# Substitutions at a nanobody interface with an AsnC/Lrp ligand binding domain

Target, a transcription regulator AsnC/Lrp ligand binding domain-containing protein: MFCALYSVSTAYILINSDLGTDASIIEYLNKTLSEEKDIQFEVHGVYGVYDIIVKLTSENGETLRGIITNKVRKIDHVQSTLTMMVIDEQDKS

Starting nanobody (VHH): QLQLVESGGGLVQAGGSMRLSCAASRNIDGLYVGWHRQAPGKQRELVAKIWREFTIYADSVKGRFTISRDNTKNTVYLQMNSLKVEDTAVYYCAAFDRSIKEIYWGQGTQVTVSS

This is the structural model for those sequences.
Amino acid sequence: MFCALYSVSTAYILINSDLGTDASIIEYLNKTLSEEKDIQFEVHGVYGVYDIIVKLTSENGETLRGIITNKVRKIDHVQSTLTMMVIDEQDKS
Amino acid sequence: QLQLVESGGGLVQAGGSMRLSCAASRNIDGLYVGWHRQAPGKQRELVAKIWREFTIYADSVKGRFTISRDNTKNTVYLQMNSLKVEDTAVYYCAAFDRSIKEIYWGQGTQVTVSS
Repeated sequence: MFCALYSVSTAYILINSDLGTDASIIEYLNKTLSEEKDIQFEVHGVYGVYDIIVKLTSENGETLRGIITNKVRKIDHVQSTLTMMVIDEQDKS
Repeated sequence: QLQLVESGGGLVQAGGSMRLSCAASRNIDGLYVGWHRQAPGKQRELVAKIWREFTIYADSVKGRFTISRDNTKNTVYLQMNSLKVEDTAVYYCAAFDRSIKEIYWGQGTQVTVSS
């Protein structure tokens, strides 16, 4: 397979957590996601309806789905998540 | 430095309604405030939380429970309708000051739903 035919796949995940647990979840995510090969990530605490936003980027969409399902959604104290997959990976600045 | 006192719990028949109150010892503007519950033998779980006008509910209580607050009375409420036996638990009020990363818990109030 010619890798230059793939653009990156990007997902945004919003996380709703138990009160007071966002800092520990963020720390866990930074540690766990840094161990993953072939992804880039950002994790931020946010104010509002949700508590944490995660941006995941990979050249492999199946890898993204696996991480979301198995590592993000299964964190202790996570109440719910909302996953948004970017539908068009237009390469533009 | 923030004390929370729950009230309003007790015994109610399935299908009934109950309103819990949580009185805070000082102003709760700007804080995340919420209700957690713990059934016997289970872990404490979030029921509902509110920050400003934004509310979040556990899937198991959506459409049945309503969280609200009155900042002039430093009080948070949980209106519980269509109660089920599965709602039986100790209900805890919590407040979280995200700016200093401090969480405060009440002592809890028992809610028992009989069939």

The site comprises target loop residues D18 to G20 and V46 to Y50, helix residues D22 and A23, and strand residues N16, S17, D51, Q79 and S80. It combines hydrophobic side chains, acidic groups and accessible backbone. Numbering is sequential along each chain and follows no antibody scheme. All structures and outcomes here come from computed models of the complex, and none is measured.

## 1. V33Y

The starting design is the first lead, and its CDR1 residue V33 only grazes target L19. With tyrosine there, predicted affinity falls. The model finds no reliable placement for the mutant, so the reason is uncertain, but the ring may be too large for this space.

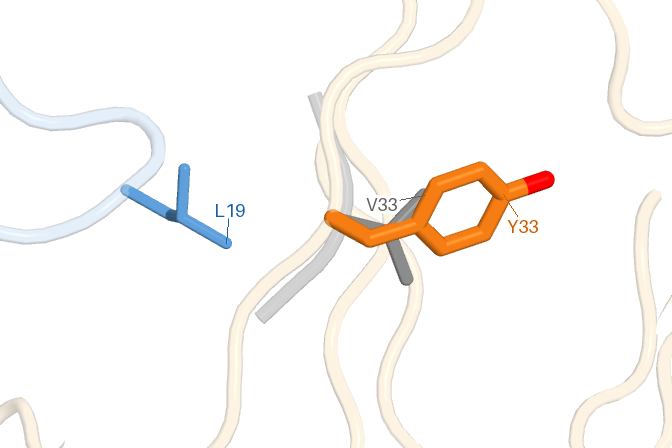
V33Y laid onto the earlier pose near target L19, with the old side chain gray, the new one orange and the target blue. The close-ups each come from a single predicted structure, whose polar contacts are dashed; the discussion ignores those that don't recur across predictions.

## 2. A94L + R98N

In CDR3, A94 lies at the edge of target L19. R98 forms a salt bridge with target D22, rests against G45 and Y47, and hydrogen bonds to the backbone of V46 and D51. The pair is strongly disfavored by the calculation, and no dependable pose emerges. Asparagine lacks arginine's reach and charge, while leucine may crowd target L19; either could be responsible.

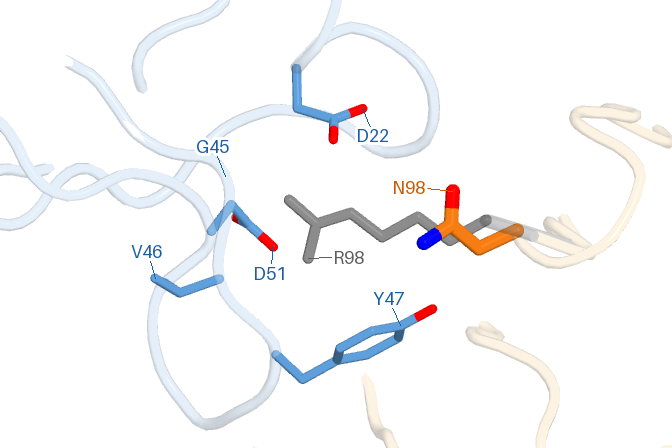
R98N laid onto the earlier pose, with target D22, V46, Y47 and D51.

## 3. Y32S + I56Q

Y32 in CDR1 lies against target L19 and Y47 and hydrogen bonds to the G48 backbone, while I56 in CDR2 contacts target V49. This mutant underperforms in silico, leaving the starting design as the current lead. Its binding geometry is unresolved. Both substitutions remove hydrophobic surface, a plausible cost that cannot be assigned to either alone.

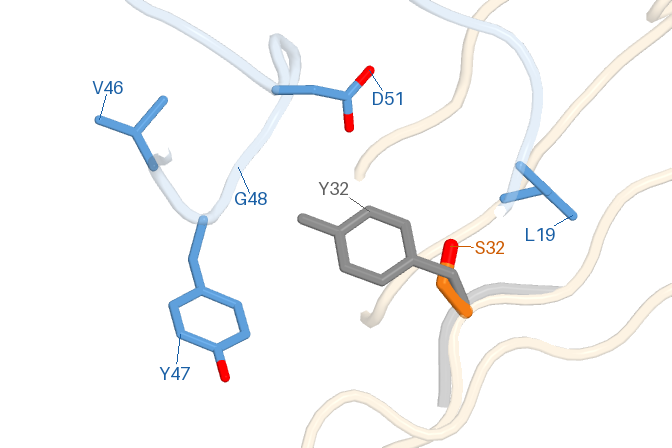
Y32S laid onto the earlier pose, with target L19, Y47 and G48.

## 4. F96Y

F96 in CDR3 sits against target L19, G20 and D22. Predicted affinity rises with tyrosine, and the mutant becomes the current lead. Y96 keeps the ring's contacts and adds a hydrogen bond to target D22, while binder K101 gains contact with target A23. The hydroxyl probably helps by giving the nearby carboxylate a partner without sacrificing packing.

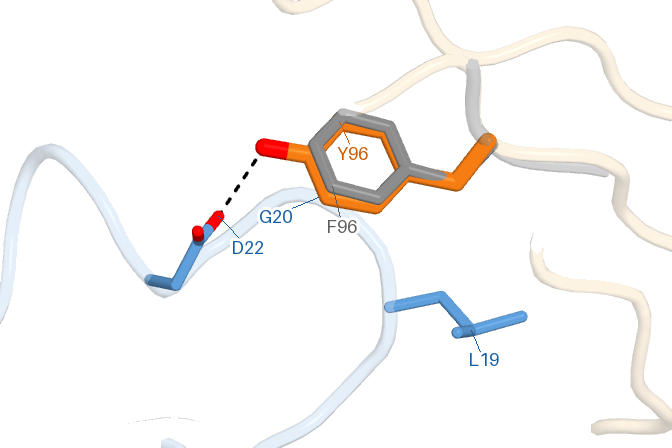
F96Y with target L19, G20 and D22.

## 5. R98L

In the current lead, R98 pairs with the charge of target D22, bonds to the V46 and D51 backbone, and lies against Y47 and D51. The leucine mutant is less likely to bind, by the model. L98 retains only the contact with target Y47, which suggests that hydrophobic packing cannot replace the polar interactions at this acidic patch.

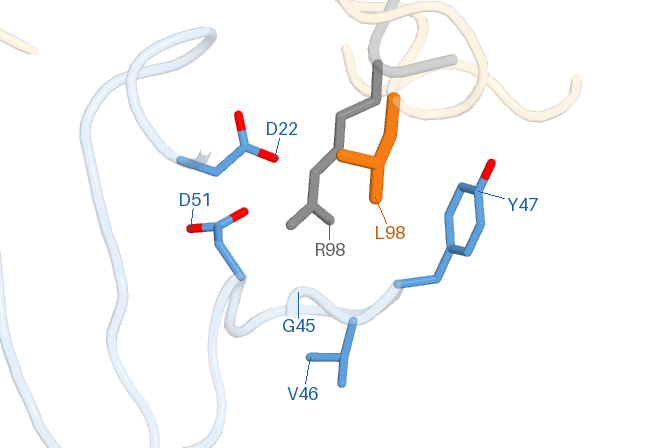
R98L with target D22, V46, Y47 and D51.

## 6. K49G

K49 in CDR2 forms a salt bridge with target D51, hydrogen bonds to N16 and the S17 backbone, and leans on L19. Predicted affinity falls sharply with glycine, and the model cannot place the binder with confidence. The likely cause is the loss of both the charged amine and the hydrocarbon stem that carries it.

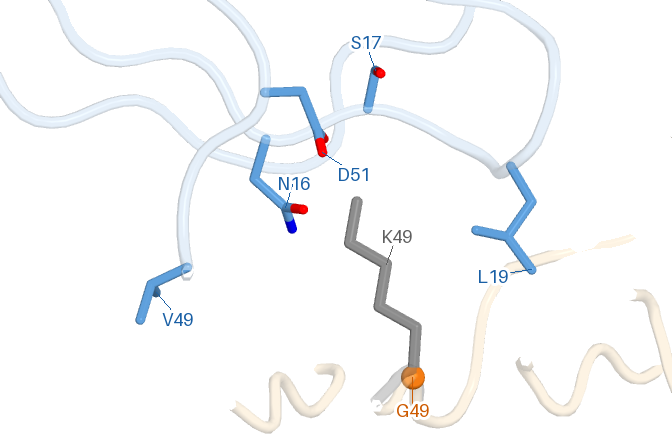
K49G laid onto the earlier pose, with target N16, S17, L19 and D51.

## 7. W51F + R98Y

W51 in CDR2 covers target Y47 and G48, and R98 engages target D22, V46, Y47 and D51. The double substitution is disfavored by the calculation. Each new ring contacts only target Y47. The lost salt bridge and backbone bonds at position 98 are a likely cause, as with R98L, though this mutant does not separate the two changes.

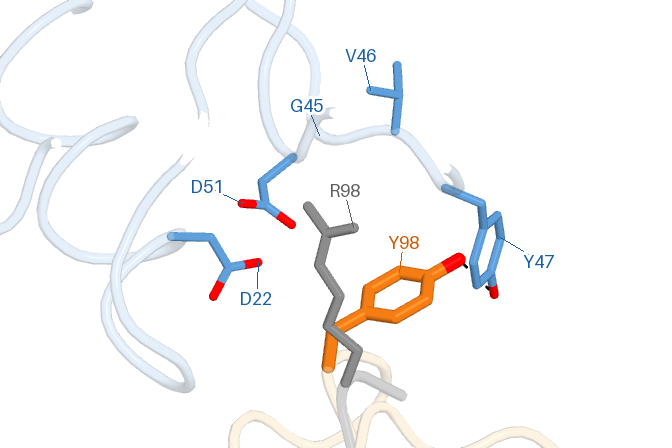
R98Y with target D22, V46, Y47 and D51.

## 8. I56N

Binder I56 rests on target N16 and V49. With asparagine, predicted affinity is essentially unchanged, and the current lead keeps isoleucine. N56 stays against target N16 and hydrogen bonds to it and to the V49 backbone. These bonds may roughly offset the lost hydrophobic contact with the valine.

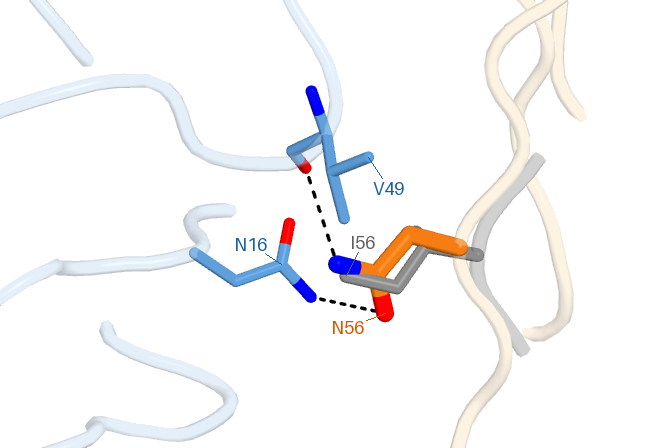
I56N with target N16 and V49.

## 9. R98K

Lysine replaces the CDR3 arginine that links target D22 to the backbone of V46 and D51. The mutant outperforms the current lead in silico and is carried forward, together with F96Y.

K98 keeps the bond to the target V46 backbone and the packing on Y47 and D51, but its salt bridge is to D51 instead of D22. Binder F54 loses contact with target G48, and binder I56 with target N16. Unlike leucine or tyrosine, lysine preserves the positive charge, and its compact amine may fit this patch better than arginine's broad guanidinium group.

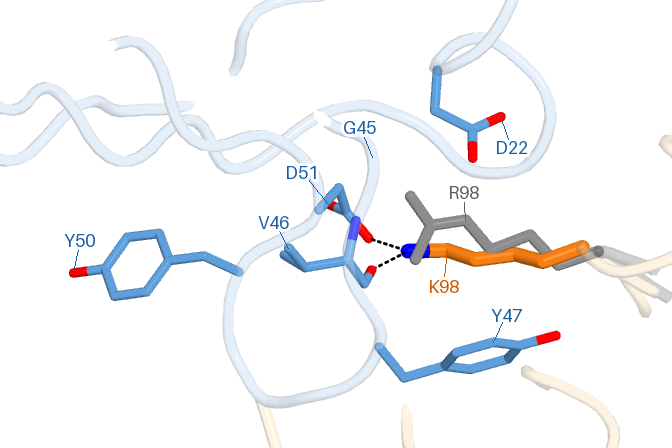
R98K with target D22, V46, Y47 and D51.

## 10. Y32T + W51F

Binder Y32 contacts target L19 and Y47 and bonds to the G48 backbone, while binder W51 lies over target Y47 and G48. The calculation favors the pair, making this mutant the current lead.

T32 only brushes target L19 and G48, whereas F51 keeps the tryptophan's packing partners. Binder K49 gains packing and a backbone hydrogen bond with target V49, and binder I56 regains target N16. Smaller side chains may let CDR2 settle closer to the target loop, although neither substitution can be credited alone.

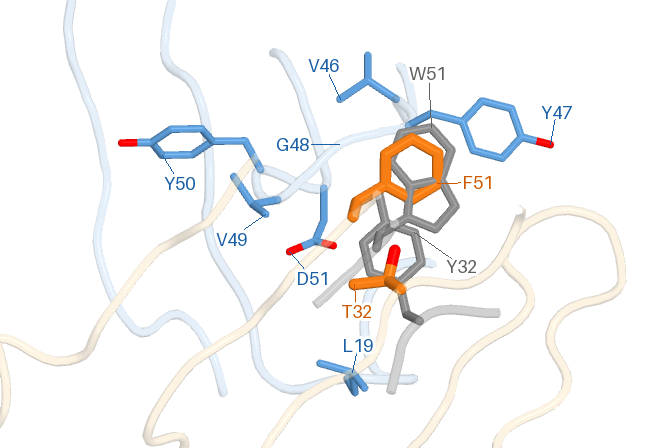
Y32T + W51F with target L19, Y47, G48 and V49.

## 11. T32R + F51M

Binder T32 has marginal contact with target L19 and G48, and binder F51 covers target Y47 and G48. Predicted affinity falls steeply when both are replaced.

R32 forms salt bridges with target D22 and D51 and bonds to the V46 backbone, while M51 contacts only target Y47. Binder R52, F54 and K98 gain interactions with target Y47, G48 and D22, respectively. However, K49 loses its hold on target V49, and K98 its packing on target Y47. The arginine may compete with these lysines, or the missing ring may matter; the added contacts evidently do not compensate.

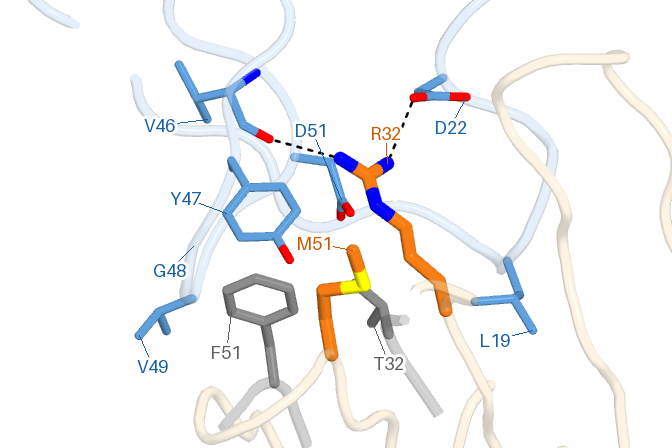
T32R + F51M with target D22, V46, Y47, G48 and D51.

## 12. T32S

Serine removes a methyl group from T32, which skims target L19 and G48. By the model, this mutant is less likely to bind. S32 retains only a faint contact with target L19, and binder K49 no longer rests on target V49. The methyl group may help shape the neighboring interface despite making little contact itself.

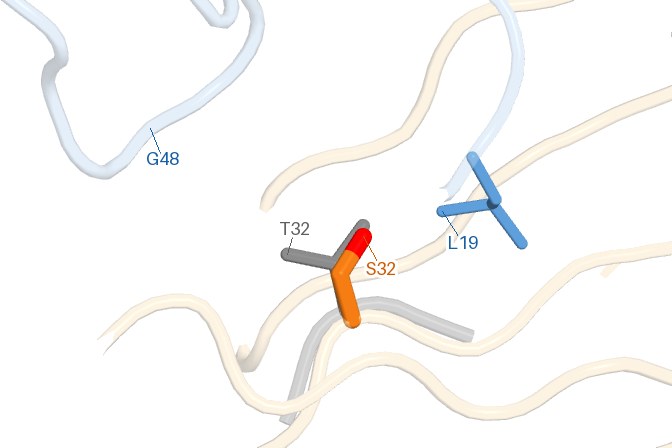
T32S with target L19 and G48.

## 13. K49F

Binder K49 now bonds to target N16 and the S17 and V49 backbone, contacts L19 and V49, and pairs with D51. Phenylalanine underperforms by a wide margin in silico, with no trustworthy pose. A rigid, uncharged ring cannot donate those hydrogen bonds and probably fits poorly among the polar groups.

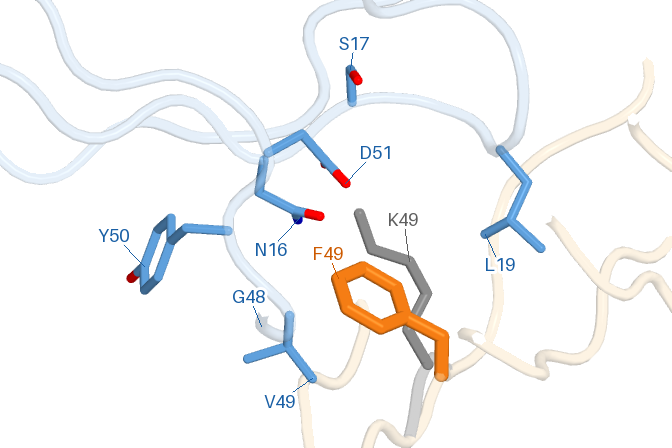
K49F laid onto the earlier pose, with target N16, S17, L19, V49 and D51.

## 14. A94M

The small A94 side chain in CDR3 scarcely reaches target L19. Methionine is heavily disfavored by the calculation. Binder M94 and W105 now contact target L19, S99 meets target Y47, and T32 bonds to the target G48 backbone. In exchange, framework H36 and L46 lose target L19 and Q79, respectively, and K49 loses its bond to the target S17 backbone. The extra bulk appears to shift the binder off its established contacts.

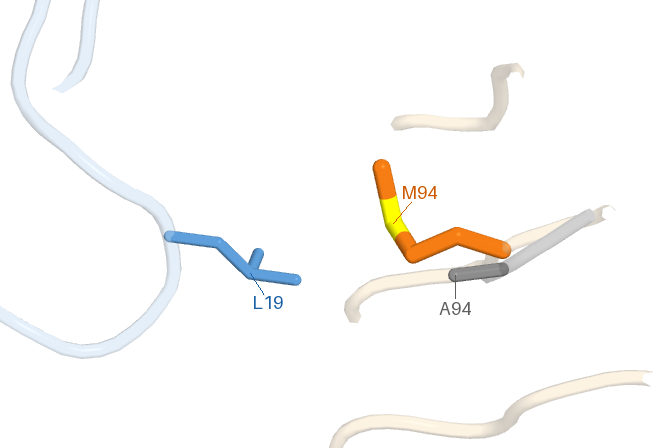
A94M near target L19, with the old binder laid onto the new pose.

## 15. T55P

T55 in CDR2 makes only glancing contact with target V49. Predicted affinity falls with proline. P55 is equally peripheral, but binder K49 loses its packing on target V49 while T32 gains packing on target L19. Proline restricts the backbone and removes an amide hydrogen, so it may act by altering the shape of CDR2.

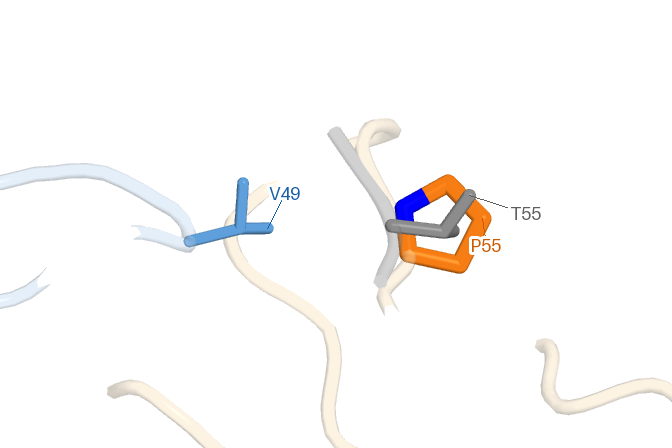
T55P with target V49.

## 16. T55F + Y96L

Binder T55 borders target V49, and Y96 lies against target L19, G20 and D22, with a hydrogen bond to the last. The model rates this mutant much less likely to bind. F55 remains marginal, L96 contacts only target G20, and binder K101 loses a salt bridge with target D22. The losses point toward position 96, although a contribution from T55F cannot be excluded.

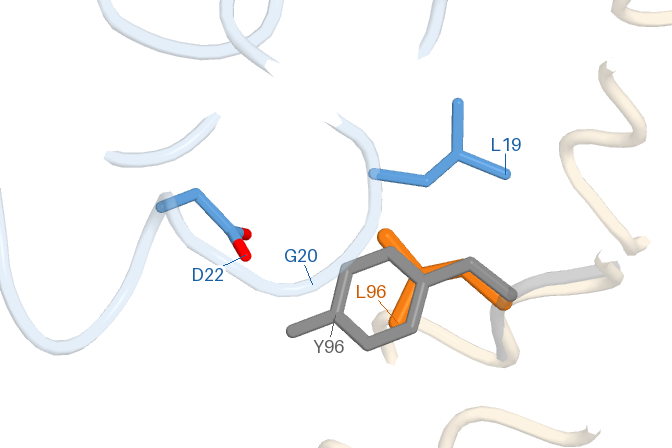
Y96L with target L19, G20 and D22.

## 17. K49L

Leucine replaces the CDR2 lysine that engages target N16, S17, L19, V49 and D51. A large fall in predicted affinity follows, and the pose is uncertain. Since glycine, phenylalanine and leucine fare alike, the position appears to depend on lysine's charged tip and reach, whatever the size of the replacement.

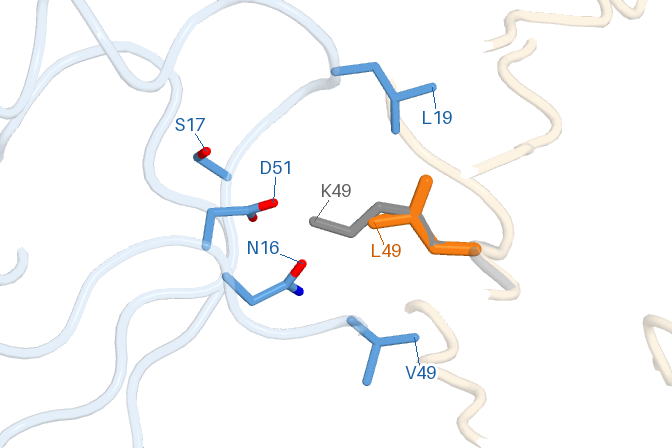
K49L laid onto the earlier pose, with target N16, S17, L19, V49 and D51.

## 18. I56M

In the current lead, I56 contacts target N16, V49 and Y50. The methionine mutant underperforms in silico. M56 touches the same residues, and binder T32 gains packing on target L19, so the contacts do not explain the result.

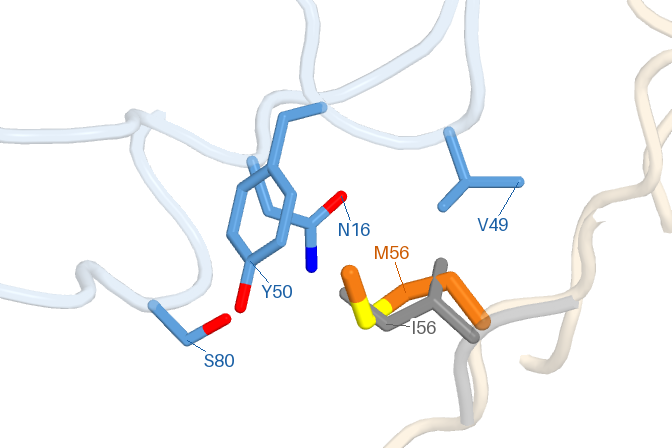
I56M with target N16, V49, Y50 and S80.

## 19. F51R

Binder F51 lies across target Y47 and G48. The calculation strongly disfavors arginine here. R51 keeps both partners, so the contacts alone give no explanation. An aromatic ring may suit this uncharged surface better than a charged group that must shed water to lie against it.

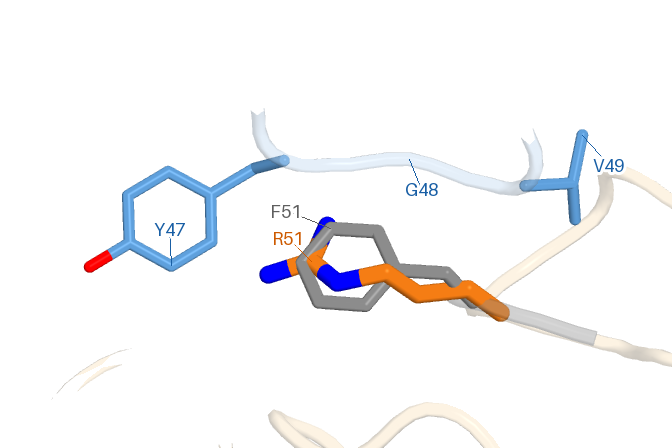
F51R with target Y47, G48 and V49.

## The final design and what the target favors

The best design overall is mutant 10, which carries Y32T + W51F + F96Y + R98K. It far outperforms the starting design in silico, and its interface is predicted with confidence.

Final sequence: QLQLVESGGGLVQAGGSMRLSCAASRNIDGLTVGWHRQAPGKQRELVAKIFREFTIYADSVKGRFTISRDNTKNTVYLQMNSLKVEDTAVYYCAAYDKSIKEIYWGQGTQVTVSS

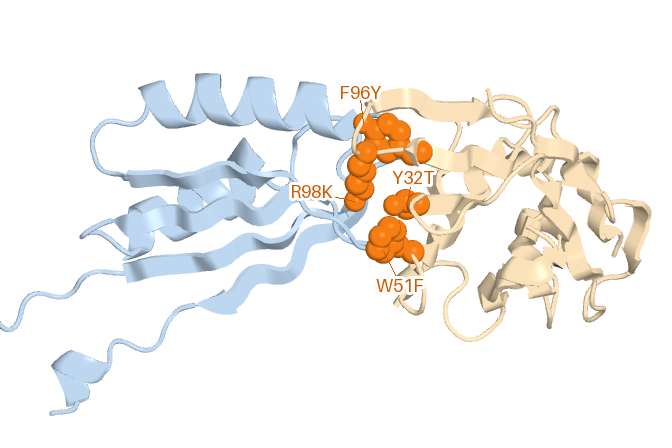
The final complex, with the target pale blue, the binder pale orange and the side chains that differ from the start as orange spheres.

The predictions favor lysines at binder positions 49 and 98, both paired with target D51. K49 also bonds to target N16 and the S17 and V49 backbone, and K98 to the backbone of target V46, G48 and Y50. Tyrosine is preferred at position 96, where it covers target L19 and G20 and bonds to D22, which also forms a salt bridge with binder K101.

Around these polar anchors, the model favors closely fitted packing. Binder F51, combined with the small, branched T32, suits target Y47 and G48. Binder F54 and I56 cover target V49, with asparagine tolerated at position 56 in an earlier lead. Binder H36 and I103 contact target L19, and binder L46 meets target Q79, although these three positions are not varied.

The calculations argue against removing the charge at binder position 49 or 98, adding bulk at 33 or 94 beside target L19, and placing serine at 32, arginine at 51, proline at 55 or methionine at 56. They also disfavor mutants that gain new contacts at the expense of those made by K49.